Designing an antibody Fv against a DUF86 domain-containing protein

The starting design is an antibody Fv that rests against a mostly helical surface of a DUF86 domain-containing protein from a Verrucomicrobiota bacterium. All structures and outcomes here are computed predictions, not verified by experiment.

Target: MSRHDPRVSLLQMQDYARRAQGVIGAHTLEDLSKDDVVRLAIERALEVIGEAANRFPAEFRAKYPDVEWRKIIGMRNVLIHGYDIVQSDVLWDTVQESLPTLLNQIEQMLRDLEKP

Starting design: VH: QVQLVQSGAEVKKPGASVKVSCKAFGYTFTKGAIHWVRQAPGQGLEWVGWIYPRSGGTRYAQKFQGRVTMTRDTSISTAYMELSRLRSDDTAVYYCARERDPWIPPFDSWGQGTMVTVSS VL: DIQMTQSPSSVSASVGDRVTIACQASQYIDDDLNWYQQRPGKAPQLLIYAADSLQSGVPSRFSGSGSGTDFTLTINSLQPEDFATYYCQQGYNRLGTFGGGTKLEIK

This is the structural model for those sequences.
């Protein structure tokens, strides 16, 4: 069983959540459905976030029940192993409505890890 | 409370079409796919396809390609499934079901079902 | 195409029994396996998602296990309301493929 460093995974999630927000930037939902480069960049960012979330042991995740761990890990599962093309409105809603809350939760978890 | 309410039973002749409606209550209709699943009498569940209400994007099971069309009217929170060139083996209860979340795709709410009977 | 095989197709059991139902995927599906209960004349209801996560309101006598291709639903201490048909469903590629079902009948 590999050793997990929660700070590394949290920083990766934070970085890629911010990257996804930056990539979407001023793009509209219509732009997202027409621009494969933007879509793939957002999909990759969400995959990385989900993969990082998947590394946390159950004991760590249990300390933060308000975090939607199964949804975040589900992003990885859908994007890496699914045969279906994820709809642009799902990607848009995730970046615009879900990532801000996650970023706040990551910040709290990082603060908690700074305590002795 | 999430609720999906379907249109009433239909009796059709072979070769006809049927259009079943599914009206959603208690959640934001544009968030998450509506799936259609059918069940022939005494048989198991068979997935027909999905529609994303916001975009209108669809995916159909290969068996139904060319015969099924899924649409929606977001102004009345209603999804539709139309099946054409009906055969007797299309006789089934047709369910609509909601994905809880597009990243966690189990169906957590189901309509009551619509019986479609195809007989000569 | 992912195919889902359930076994057995039917089970006879008594109230209080422990029942185990198996589901096998034709290819790797990680833990993206859901279980539904369907009582006669009713729509299916979600019991378990992601192989082992209990849906809200589902009694703890229901449990799921497995990953990859082999999955199990277990009902401990069977109750009268548990006599129904059970379906597994893969969520891996979002094509909604169901197993053939397992009918649980009172002995």
């Amino acid at each position: 069983m590999s050793r997990h460093d929660p700070r590394v995974s949290l920083l990766q999630m934070q970085d890629y959540a911010r990257r996804a927000q930056g990539v979407i930037g001023a793009h509209t939902l219509e732009d997202l459905s027409k621009d494969d480069v933007v879509r793939l960049a957002i999909e990759r960012a969400l995959e990385v976030i989900g993969e990082a979330a998947n590394r946390f042991p159950a004991e760590f995740r249990a300390k933060y029940p308000d975090v939607e761990w199964r949804k975040i890990i589900g992003m990885r599962n859908v994007l890496i192993h699914g045969y279906d093309i994820v709809q642009s409105d799902v990607l848009w809603d995730t970046v615009q409505e879900s990532l801000p809350t996650l970023l706040n939760q990551i910040e709290q978890m990082l603060r908690d890890l700074e305590k002795p | 409370q999430v609720q999906l309410v379907q249109s009433g039973a239909e009796v059709k002749k072979p070769g006809a079409s049927v259009k079943v409606s599914c009206k959603a209550f208690g959640y934001t209709f544009t968030k998450g796919a509506i799936h259609w699943v059918r069940q022939a009498p005494g048989q198991g569940l068979e997935w027909v396809g999905w529609i994303y209400p916001r975009s209108g994007g669809t995916r159909y099971a290969q068996k139904f390609q060319g015969r099924v069309t899924m649409t929606r009217d977001t102004s009345i929170s209603t999804a539709y499934m139309e099946l054409s060139r009906l055969r007797s083996d299309d006789t089934a209860v047709y369910y609509c079901a909601r994905e809880r979340d597009p990243w966690i795709p189990p169906f957590d709410s189901w309509g009551q079902g619509t019986m479609v009977t195809v007989s000569s | 195409d992912i195919q889902m095989t359930q076994s057995p197709s039917s089970v006879s059991a008594s109230v209080g029994d422990r029942v185990t139902i198996a589901c096998q995927a034709s290819q790797y599906i990680d833990d993206d396996l859901n279980w539904y209960q369907q009582r006669p004349g009713k729509a299916p209801q979600l019991l378990i998602y992601a192989a082992d996560s209990l849906q809200s309101g589902v009694p703890s006598r229901f449990s799921g296990s497995g990953s990859g291709t082999d999955f199990t639903l277990t009902i401990n201490s069977l109750q009268p309301e548990d006599f129904a048909t059970y379906y597994c469903q893969q969520g891996y590629n979002r094509l909604g493929t169901f197993g053939g079902g397992t009918k649980l009948e009172i002995k």

H: and L: mark the binder's heavy and light chains, and unprefixed residues belong to the target. Numbering runs sequentially along each chain.

In CDR-H3, H:Trp103 nestles among hydrophobic residues, including Met75, Val78 and Val90, and hydrogen-bonds to Thr94. CDR-H2 lies over Gln87, while L:Tyr92 meets His81. Salt bridges include H:Lys31 with Glu97, H:Arg54 with Asp93, H:Asp101 with Lys71, and L:Asp31 with Arg70.

1. What does the charge reversal L:D32K do in CDR-L1? Prediction: Computed binding goes down. The aspartate only grazes Asn77, and lysine merely brushes Gly74 and Asn77. Hydrogen bonds rearrange elsewhere and H:Trp103 loses contact with Leu46, so the cost may be indirect.

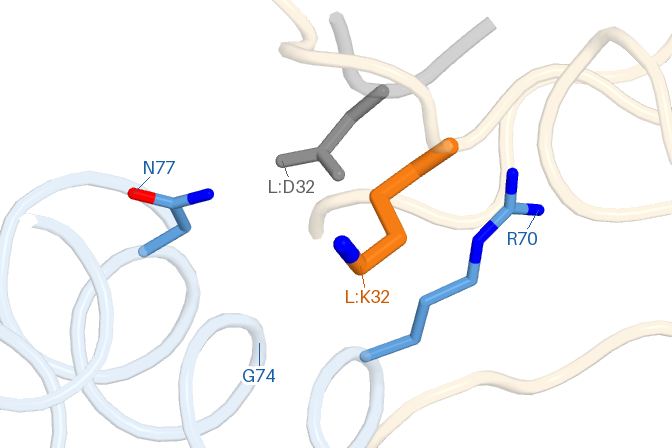
L:D32K, with the old side chain gray, the new one orange, and target residues Arg70, Gly74 and Asn77 blue. Each close-up shows one of several predicted models, with close polar atoms joined by dashes; the text goes by what most predictions agree on, which may be fewer bonds.

2. How does L:Y92L fare in CDR-L3? Prediction: Computed binding is about the same, and the starting design stays. Leucine gives up tyrosine's hydrogen bond to His81 but still rests against it, suggesting that this bond is dispensable.

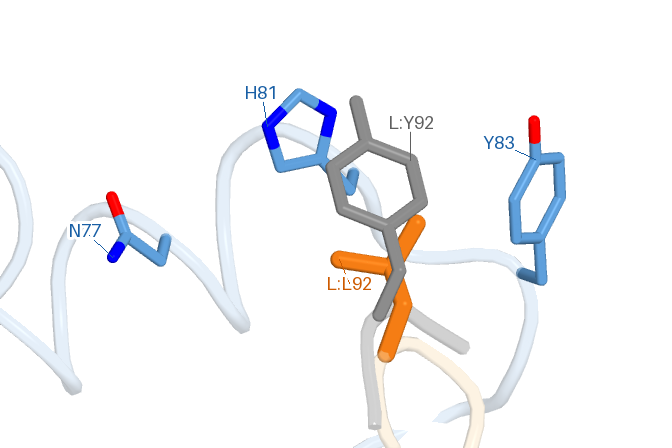
L:Y92L beside Asn77, His81 and Tyr83.

3. What happens with H:K31F in CDR-H1? Prediction: The change is predicted to be severely damaging. Phenylalanine cannot replace lysine's salt bridge to Glu97 and probably suits this acidic patch poorly. The variant cannot be placed reliably on the target, so its contacts are unknown.

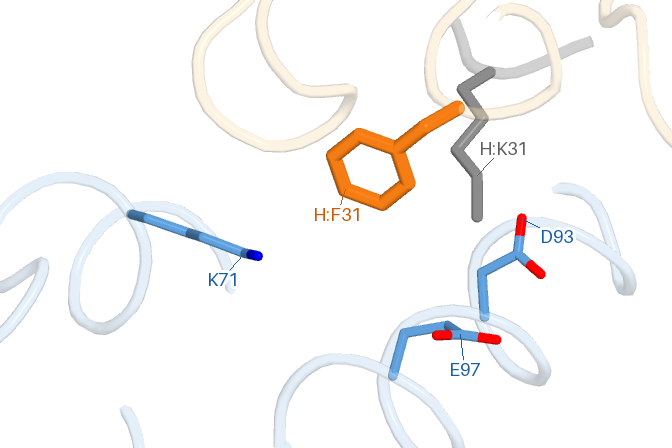
H:K31F with Lys71, Asp93 and Glu97.

4. What follows from H:Y52N in CDR-H2? Prediction: The change is predicted to be tolerated, with no clear gain, and is not adopted. Tyrosine lies against Gln87 and Val90, whereas the smaller asparagine keeps only Gln87. The ring's contact with Val90 appears to add little.

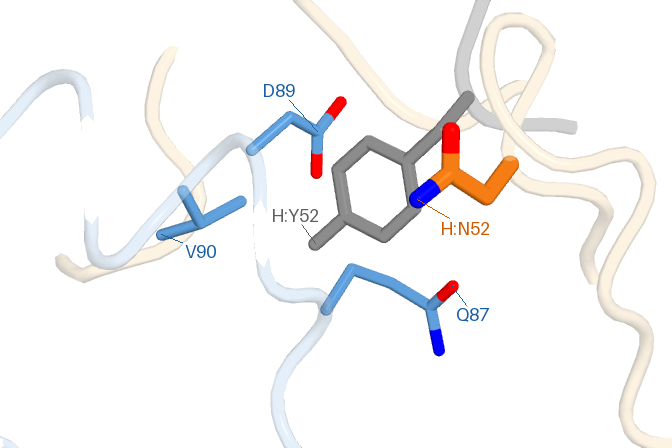
H:Y52N near Gln87, Asp89 and Val90.

5. What if H:G57E adds a side chain to CDR-H2? Prediction: Computed binding goes up, making this the best design so far. Glycine hardly reaches Gln87, but glutamate hydrogen-bonds to it, a plausible source of the gain. Elsewhere, H:Tyr52 gains a hydrogen bond to Asp89 and L:Asp32 to His81, while H:Arg54 loses its bridge to Asp93.

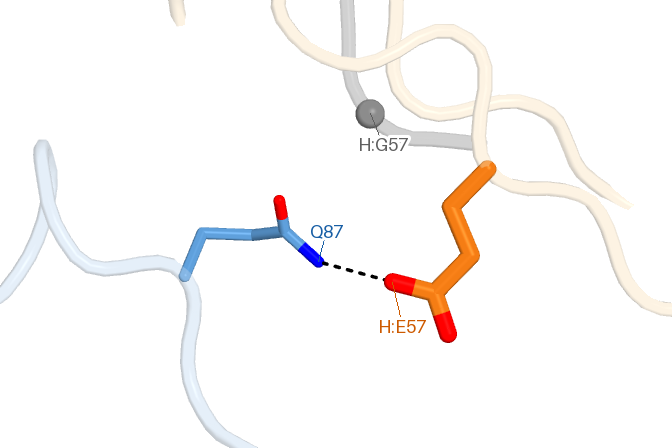
H:G57E next to Gln87.

6. What is the effect of L:A50D in CDR-L2? Prediction: The variant underperforms in silico. Alanine's now marginal contact with Arg70 gives way to a faint one with Asn77, and the aspartate forms no salt bridge. L:Asp30 also loses a bridge to Arg76, perhaps because extra negative charge unsettles these already acidic loops.

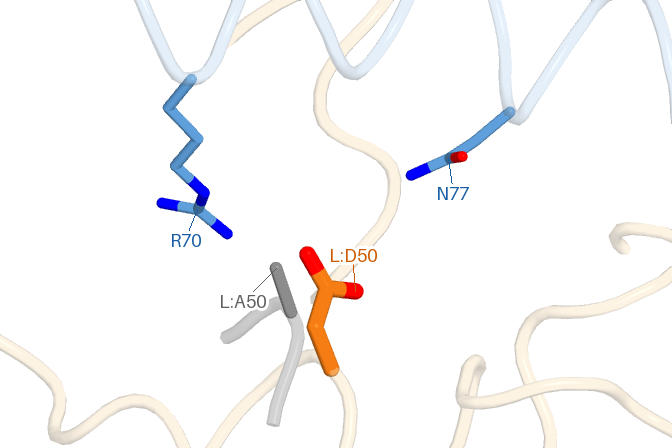
L:A50D with Arg70 and Asn77.

7. How does the aromatic swap H:W103Y fare? Prediction: Computed binding is reduced. Tyrosine preserves the hydrogen bond to Thr94 but loses Leu46, Leu79, Val86 and Leu91, and some light-chain contacts go too. Tryptophan's larger ring system probably fills this hydrophobic pocket better.

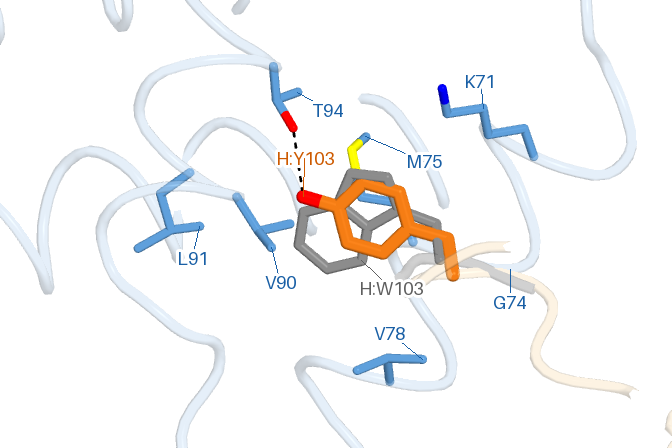
H:W103Y among Lys71, Met75, Val78, Val90, Leu91 and Thr94.

8. What do H:Y52T, H:S55N, L:S53Q and L:Y92T do together? Prediction: Computed binding drops sharply. Hydrogen bonds disappear from H:Tyr52 to Asp89, from H:Ser55 and H:Glu57 to Gln87, and from L:Ser53 in CDR-L2 to Arg70, although L:Thr92 still contacts His81. Losing this polar network likely outweighs new contacts elsewhere, but no single change can be blamed.

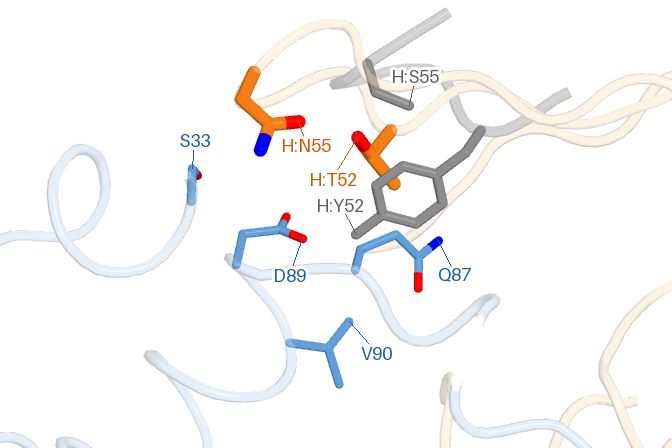
H:Y52T and H:S55N near Gln87, Asp89 and Val90.

9. What does H:A33Y do in CDR-H1? Prediction: It is predicted to be advantageous and joins H:G57E in the best design so far. Alanine has no consistent partner on the target, and tyrosine only skims Gln87, so the contacts do not explain the gain.

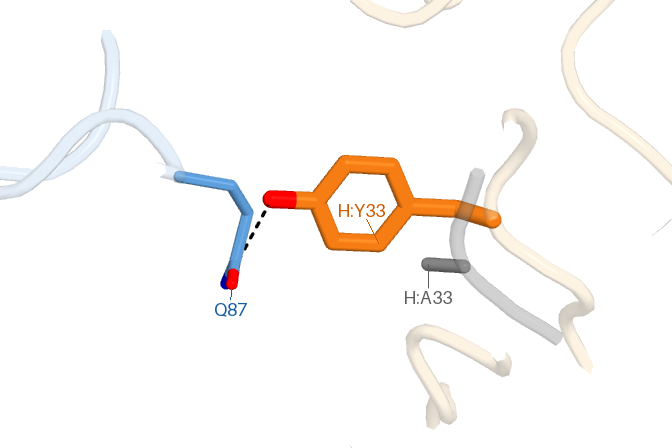
H:A33Y beside Gln87.

10. What about H:D101T in CDR-H3? Prediction: Computed binding falls. Aspartate lies against Lys71 and forms a salt bridge with it, while neutral threonine makes no lasting target contact. The missing charge pair is the likely cost.

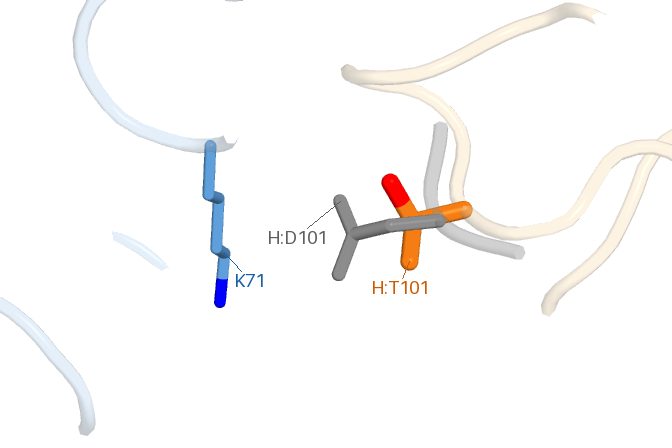
H:D101T with Lys71.

11. How do H:Y52N, H:R54N, L:Y49N and L:Y92K combine? Prediction: The variant underperforms by a wide margin in silico. H:Asn52 loses tyrosine's close fit with Gln87, Asp89 and Val90 and its hydrogen bond to Asp89, though H:Asn54 now bonds to that aspartate. In the framework, L:Asn49 scarcely reaches Arg70, which the tyrosine leaned on, while L:Lys92 stays against His81. Smaller side chains may leave the interface too loose, but individual effects are unresolved, and H:Y52N alone is tolerated in the starting design.

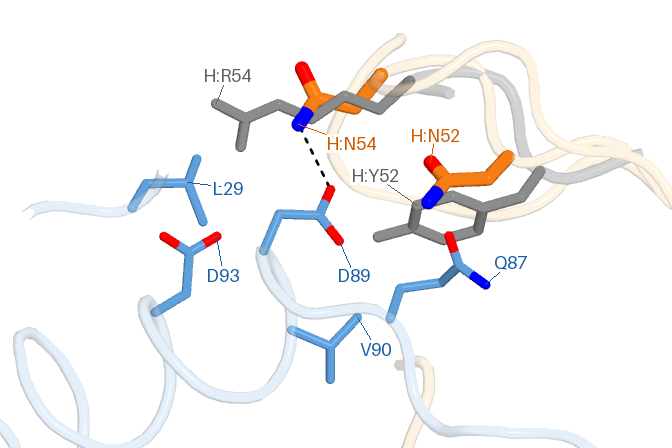
H:Y52N and H:R54N near Gln87, Asp89, Val90 and Asp93.

12. What results from H:Y33A, H:R54K, H:E57G and H:P106L? Prediction: The set is predicted to be damaging. It reverses both adopted changes, removing H:Tyr33's light contact with Gln87 and H:Glu57's hydrogen bond to it. H:Lys54 stays against Asp89 and adds a bridge to Asp93, while H:Leu106 loses proline's faint contact with Arg70. The reversions plausibly explain the decline, though they are not isolated here.

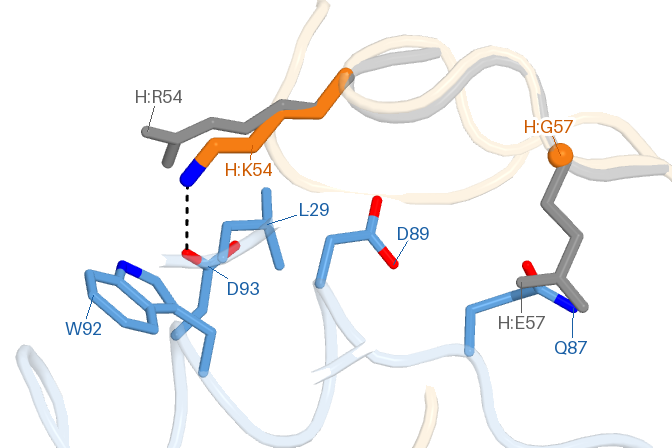
H:R54K and H:E57G near Gln87, Asp89 and Asp93, with the old binder overlaid on the new pose.

13. What happens with H:E99M, H:D101T and H:P106E in CDR-H3, plus L:D32F? Prediction: The variant outperforms the best design so far in silico and replaces it. H:Met99 reaches Ile85, where glutamate had no stable contact, and H:Tyr33 now settles against Ile85 and Gln87, hydrogen-bonding to the Ile85 backbone. L:Phe32 trades aspartate's bond to His81 for close contact with Gly74 and Asn77. Neither H:Thr101 nor H:Glu106 engages the target consistently. The added nonpolar contact may outweigh the lost Lys71 bridge, but credit belongs to the set.

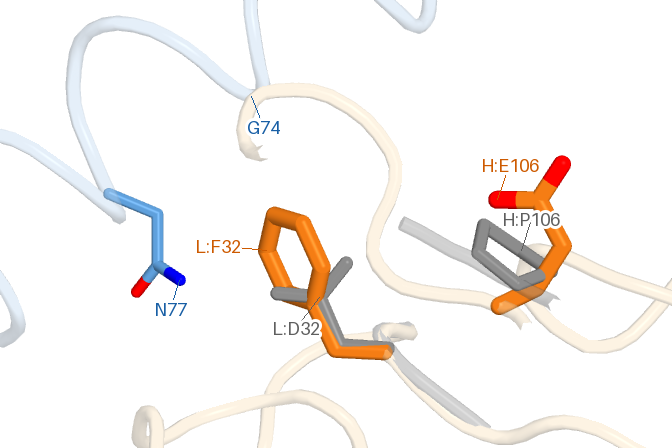
L:D32F and H:P106E with Gly74 and Asn77, the old binder overlaid on the new pose.

14. How do H:K31T, H:Y52R, H:R54I and L:F32D fare together? Prediction: Computed binding is greatly reduced. The changes remove side chains that supplied salt bridges (H:Lys31 to Asp93, H:Arg54 to Asp89), a hydrogen bond (H:Tyr52 to Asp89) and aromatic contact (L:Phe32 with Gly74 and Asn77). Those losses may be responsible, but the variant's position is too uncertain to assign new contacts.

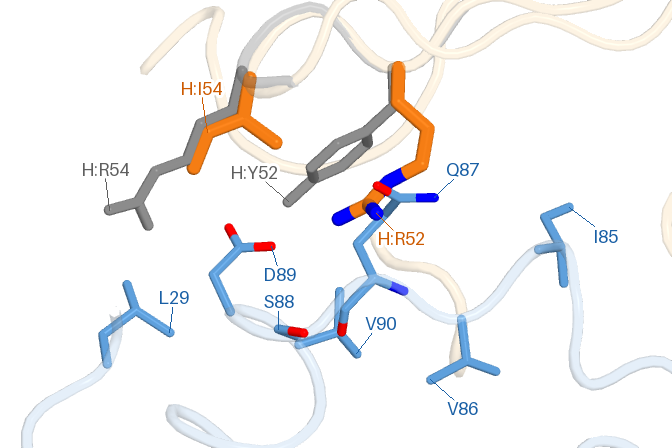
H:Y52R and H:R54I near Gln87, Asp89 and Val90, with the variant overlaid on the earlier design's pose.

The best design overall comes from trial 13. It carries H:A33Y, H:G57E, H:E99M, H:D101T, H:P106E and L:D32F. Its predicted binding is greatly improved over the start, and its interface is modelled with confidence.

Final design: VH: QVQLVQSGAEVKKPGASVKVSCKAFGYTFTKGYIHWVRQAPGQGLEWVGWIYPRSGETRYAQKFQGRVTMTRDTSISTAYMELSRLRSDDTAVYYCARMRTPWIPEFDSWGQGTMVTVSS VL: DIQMTQSPSSVSASVGDRVTIACQASQYIDDFLNWYQQRPGKAPQLLIYAADSLQSGVPSRFSGSGSGTDFTLTINSLQPEDFATYYCQQGYNRLGTFGGGTKLEIK

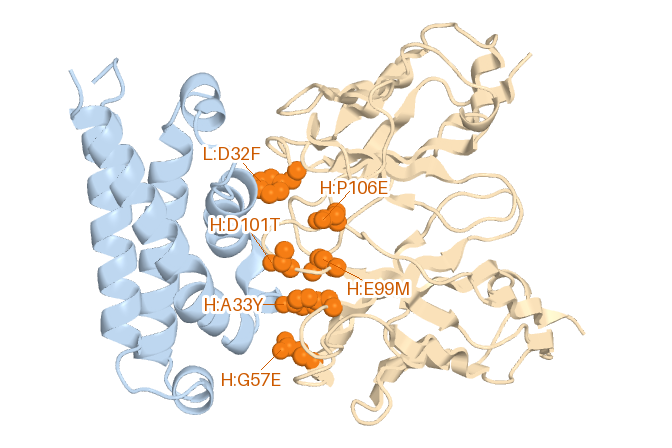
The final complex, with the target pale blue, the binder pale orange, and side chains that differ from the start as orange spheres.

What does this target want from a binder? The predictions favor tryptophan at H:103 for the hydrophobic pocket, a hydrogen-bonding glutamate at H:57 for Gln87, and tyrosine at H:33 near Ile85. As part of a combination, they also favor nonpolar side chains at H:99 and L:32. Around this core, basic H:Lys31, H:Arg54 and H:Arg59 meet Asp93, Asp89 and Asp84, while acidic L:Asp31 and L:Asp52 meet Arg70.

The predictions tolerate leucine at L:92 or asparagine at H:52 individually in the starting design. They disfavor a smaller ring at H:103, phenylalanine at H:31, lysine at L:32, aspartate at L:50, an uncompensated loss of the Lys71 salt bridge, and combinations that replace several CDR-H2 residues facing Gln87 and Asp89.